The target was the urease accessory protein from Candidatus Methanomassiliicoccus intestinalis.

Target sequence: MEKFESKSEFSGDAEVLKINRSDASKGRVREGDIAIDLPRGEEIKHGDVFGPSSDGKYYRIEINPEDVLKISLIGDSKDLGSALRLGYMMGGRHMEVLIDGDEAYIPLDLPRTKLEHFIEHTGLNVETQIIQKSITSGSGYFRGEEHEHSH

Starting minibinder: MSKAEILDKLLEALVDIMAEEEEKRGGEGSSEEIRERAVKRVKERFDKEKLLKAFESKTLEEVLQIARLIMYAAGLSHSSKIRSLLESYLNQ

All structures and changes in binding described here were computed by a model for each variant, not measured.

When G75N was introduced into the starting design, predicted binding weakened sharply. The binder's G75, in helix 4, had lain in light contact with the target's Y88, G91 and G92, and with asparagine there the model could not place the binder reliably. Glycine lets a backbone approach its partner very closely, so the new side chain probably had nowhere to go.

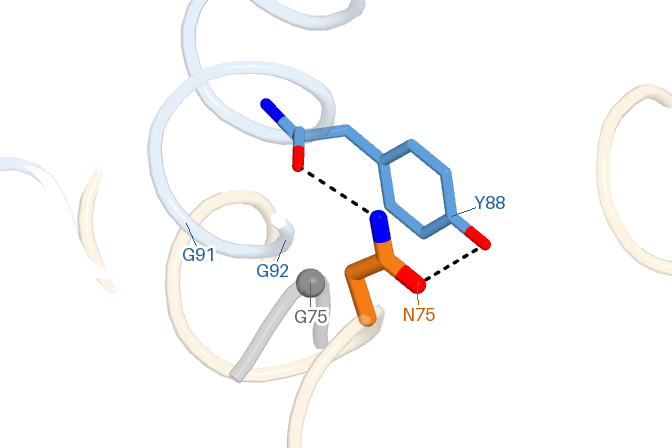
G75N beside the target's Y88, G91 and G92, with the old residue gray, the new one orange and target residues blue. Only one of the repeated predictions is pictured each time, with dashes for its possible hydrogen bonds; the text counts only contacts that most of the models share.

The next step tried L10F, and binding dropped steeply, according to the model. L10, in the binder's helix 1, had only grazed the target's L84, and the variant had no dependable docking arrangement. A rigid aromatic ring may have crowded the interface or disturbed the binder's own core.

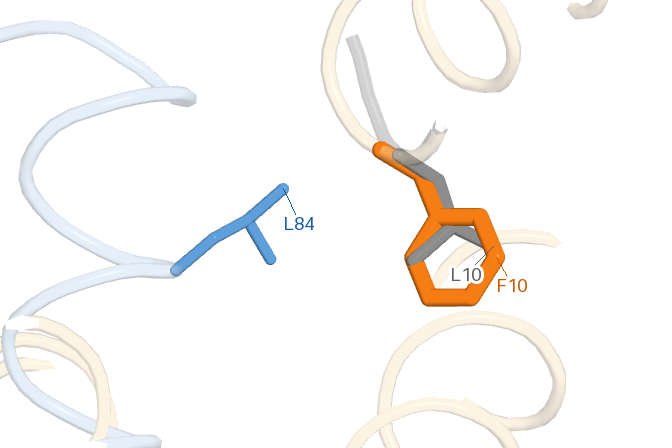
L10F, laid onto the earlier design's pose, near the target's L84.

Once M71L was made, predicted recognition of the target deteriorated badly. M71, in helix 4, had rested against the target's L84 and Y88, whereas the leucine variant could not be docked with confidence. Both side chains are hydrophobic and similar in size, so the likely difference was shape: methionine is unbranched and can bend to fit its neighbors.

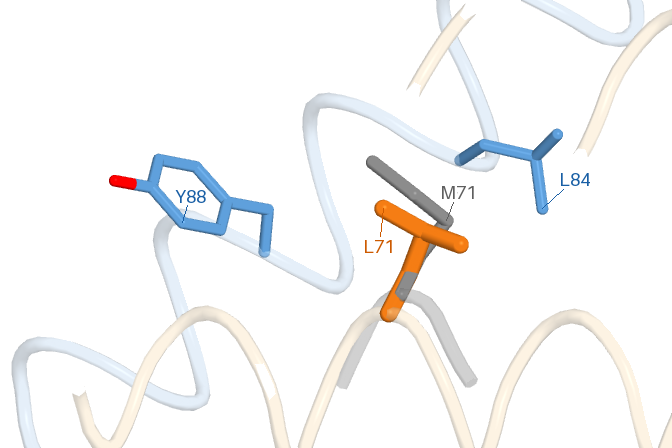
M71L with the target's L84 and Y88.

With A67M included, the binder was predicted to fall far short of the incumbent, the best design so far. The small A67 in helix 4 had just brushed the target's L84, and methionine left the placement of the binder uncertain. A light contact evidently need not mean that there is a cavity to fill.

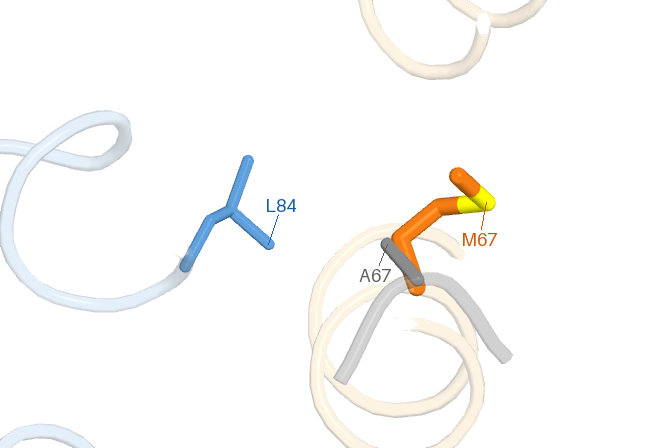
A67M next to the target's L84.

When A67K was introduced instead, modelled binding was again much weaker. The slight contact between alanine and the target's L84 gave way to a complex that the model could not settle. Since a neutral and a charged long side chain had both fared badly, lack of room was the simplest explanation.

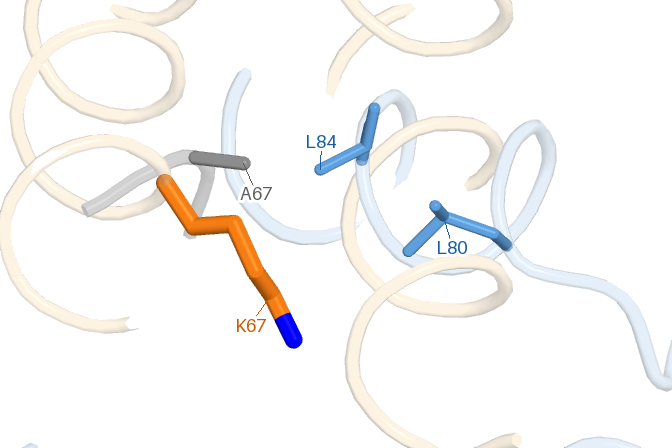
A67K, laid onto the earlier design's pose, with the target's L80 and L84.

The following step tried R68V, and predicted binding rose. R68, in helix 4, had made only glancing contact with the target's L84, I99 and G101. Valine sat firmly against I99, a strand residue, although the binder's L64 loosened its hold on the target's L80. A compact nonpolar group probably suited this greasy patch better than a long, charged one that is costly to take out of water. R68V was carried forward in the new incumbent.

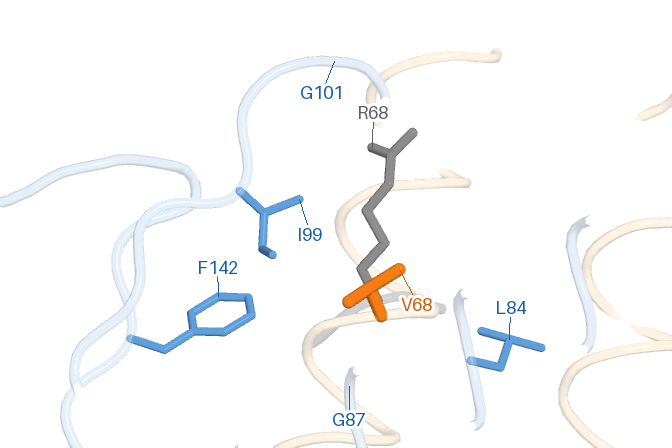
R68V among the target's L84, G87, I99, G101 and F142.

Once Y72L was made, computed recognition worsened greatly. The binder's Y72, in helix 4, had nestled among the target's M90, G91, V97 and F142 while hydrogen bonding to the backbone of M95 and G144. With leucine, no trustworthy bound arrangement emerged. Leucine has neither the ring nor the hydroxyl, so this swap could not show which mattered.

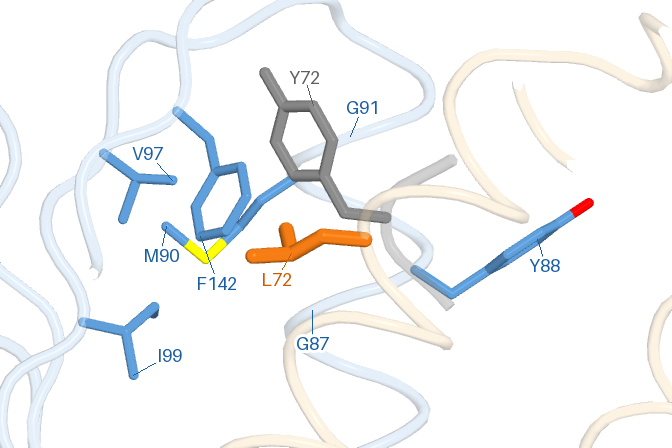
Y72L with the target's G87, Y88, M90, G91, V97, I99 and F142.

With Y72F included, the binder was expected to underperform the incumbent, though less severely than with leucine. Phenylalanine kept the contacts with the target's M90, G91, V97 and F142 and lay against G144, but the backbone hydrogen bonds were gone. Together, the two swaps suggested that the ring seated the binder in this pocket and the hydroxyl added further grip.

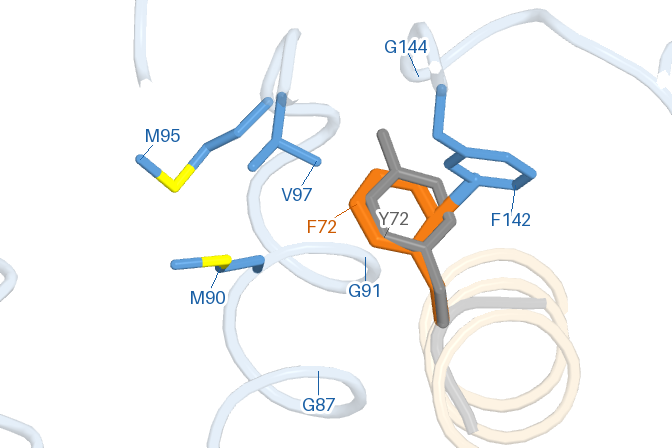
Y72F with the target's G87, M90, G91, M95, V97, F142 and G144.

When S80K was introduced into the incumbent, predicted binding was essentially unchanged. The binder's position 80, in helix 5, made no lasting contact with the target as either serine or lysine. The added charge apparently found no steady partner, and the swap was not kept.

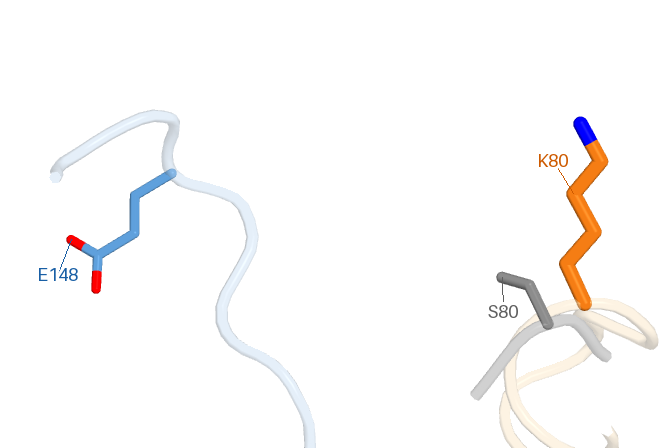
The binder's S80K with the target's E148.

Another step tried I6F, and modelled binding fell heavily. I6, in helix 1, had leaned on the target's L80, but phenylalanine left the model unsure where the binder belonged. The flat, bulkier ring presumably could not reproduce the fit between the two aliphatic side chains.

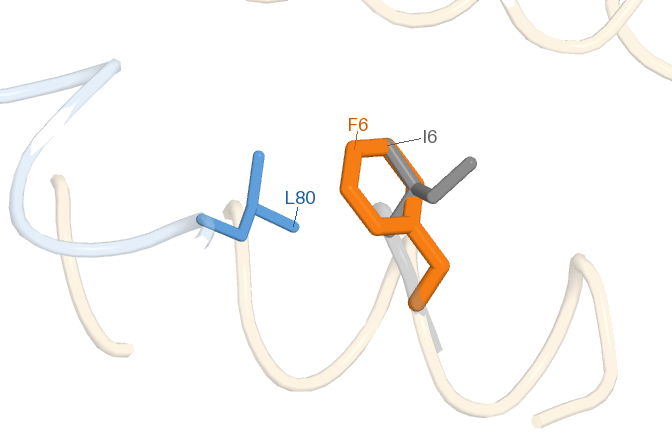
I6F, laid onto the earlier design's pose, beside the target's L80.

Once G75L was made, predicted recognition declined drastically. The binder's glycine had skimmed the target's Y88, G91 and G92, and leucine, like asparagine before it, yielded no reliable complex. Similar results from a polar and a nonpolar replacement pointed to space as the constraint.

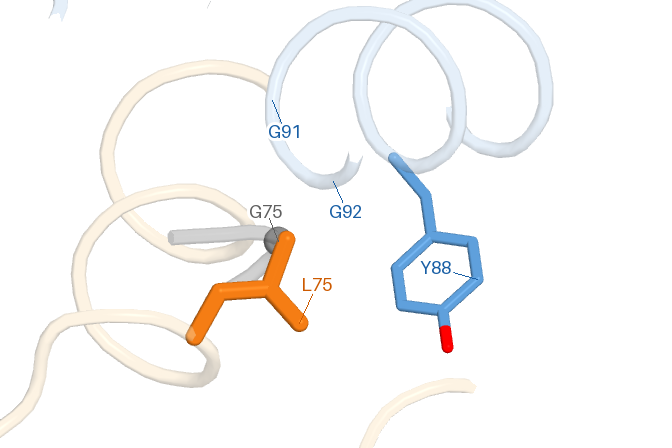
G75L against the target's Y88, G91 and G92.

With K9S included, the binder tracked the incumbent closely in the prediction. K9, in helix 1, had lain against the target's L80, and serine maintained that contact. Neither the length nor the charge of lysine seemed essential, but the swap offered no clear gain and K9 stayed.

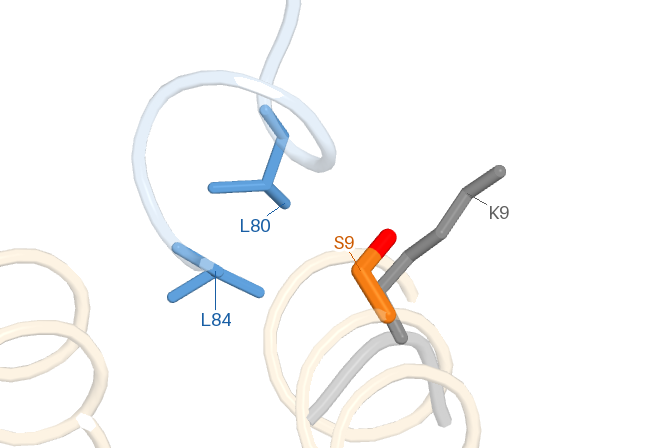
K9S near the target's L80 and L84.

When I17S was introduced, computed binding weakened markedly. I17, in helix 1, had pressed against the target's Y88, whereas serine made no consistent contact. The binder shifted on the target, and its Q65 lost a hydrogen bond to the target's S139. Isoleucine's hydrophobic bulk against the ring had probably helped fix the orientation of the whole binder.

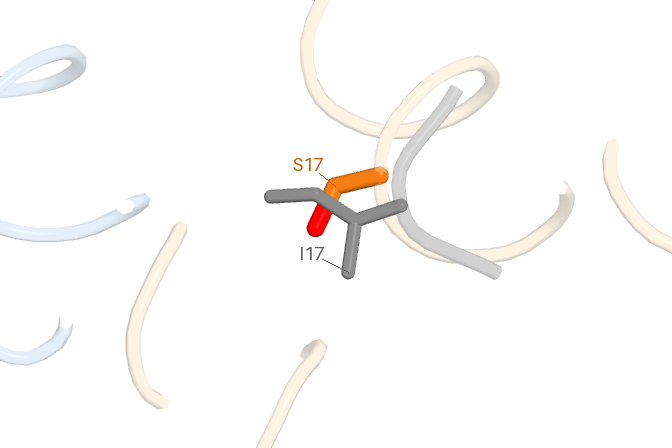
I17S, with the old binder laid onto the new pose and no target residue close enough to be drawn.

The next step tried K9L, and binding dropped a long way in the model. Leucine touched the target's L80, as lysine had. Elsewhere, the binder's L64 regained its contact with L80, while its A13 lost contact with the target's L84. These small changes did not readily explain so large a loss. Given that serine was tolerated, the cause was unlikely to be the missing charge, and branched bulk may have nudged helix 1 out of place.

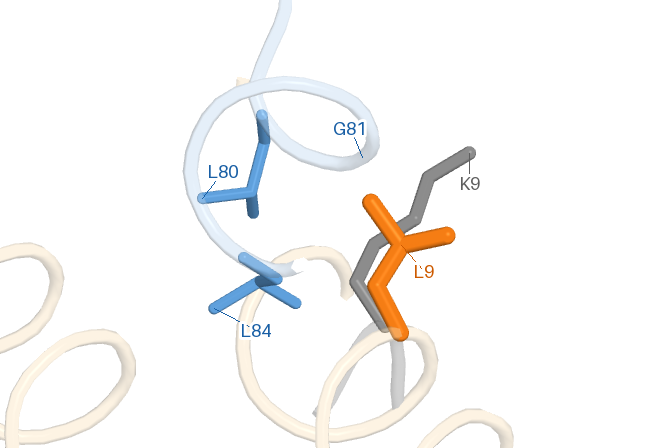
K9L with the target's L80, G81 and L84.

Once M71V was made, predicted recognition suffered severely. Methionine's contacts with the target's L84 and Y88 gave way to an uncertain docking arrangement. Valine is shorter and less comfortable in a helix, but its similarity in outcome to leucine suggested that this site favored a long, unbranched chain.

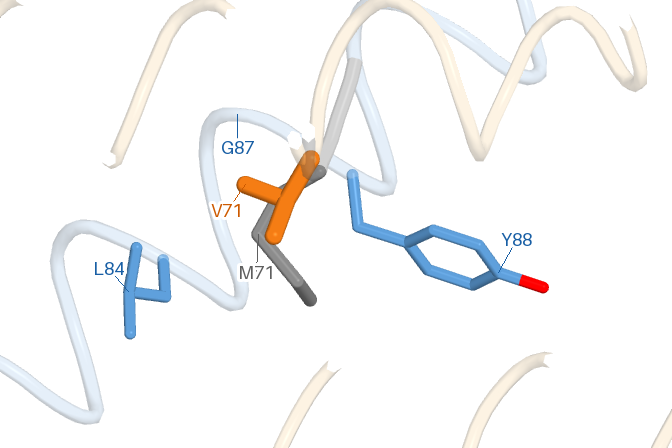
M71V with the target's L84, G87 and Y88.

With L64K included, the binder was predicted to outbind the incumbent. L64, in helix 4, had been only marginally in touch with the target's L80, and lysine made no persistent contact at all. The changes lay nearby, where the binder's V68 gained contact with the target's A83, and its L69 with I99. On the other hand, the binder's Q65 lost its hydrogen bond to the target's S139, and its E61 came near the similarly charged D102 of the target. The benefit was probably indirect, with helix 4 settling more snugly once the leucine was gone. The swap was kept.

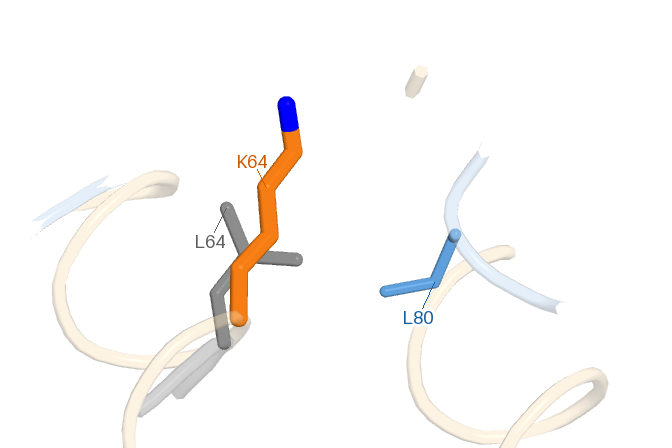
L64K near the target's L80.

The best design overall therefore combined R68V and L64K, and its predicted binding was far better than that of the start, with a confidently modelled interface.

Final minibinder: MSKAEILDKLLEALVDIMAEEEEKRGGEGSSEEIRERAVKRVKERFDKEKLLKAFESKTLEEVKQIAVLIMYAAGLSHSSKIRSLLESYLNQ

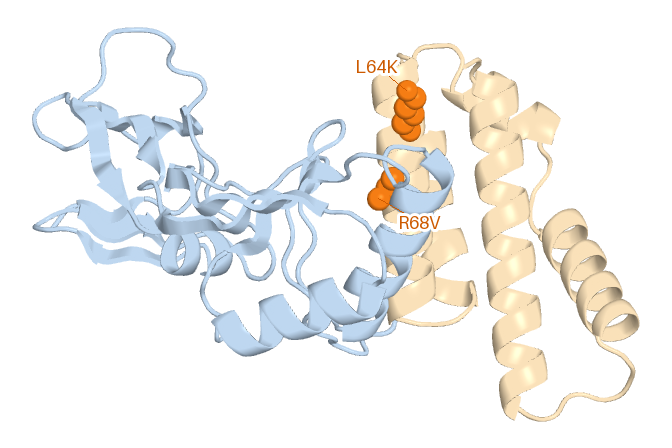
The whole final complex, with the target pale blue, the binder pale orange and the side chains changed from the start shown as orange spheres.

The predictions favored a binder that laid helices 1 and 4 closely along the target's helical stretch from L80 to G92. On helix 1, I6 and K9 met the target's L80, A13 met L84 and I17 met Y88. The binder's E20 added a salt bridge to R85 and its E21 a hydrogen bond to Y88, though neither was tested by a swap. Aliphatic side chains were preferred at binder positions 6, 10 and 17, and lysine or serine at 9.

On helix 4, the model favored flexible methionine at 71 against the target's L84 and Y88, and tyrosine at 72, with its ring among M90, G91, V97 and F142 and its hydroxyl reaching the backbone of M95. It also favored a compact hydrophobic residue at 68 against the target's A83 and I99, and lysine over leucine at 64. The binder's Q65 and L69 reinforced the contact with I99, while its L76 covered the target's G91, H94 and F142.

The changes to avoid, by these predictions, were enlarging the binder's A67 or G75, putting phenylalanine at 6 or 10, placing branched side chains at 9 or 71, shrinking I17 to serine, and removing the ring or hydroxyl of Y72. Fit appeared to matter more than added hydrophobic bulk.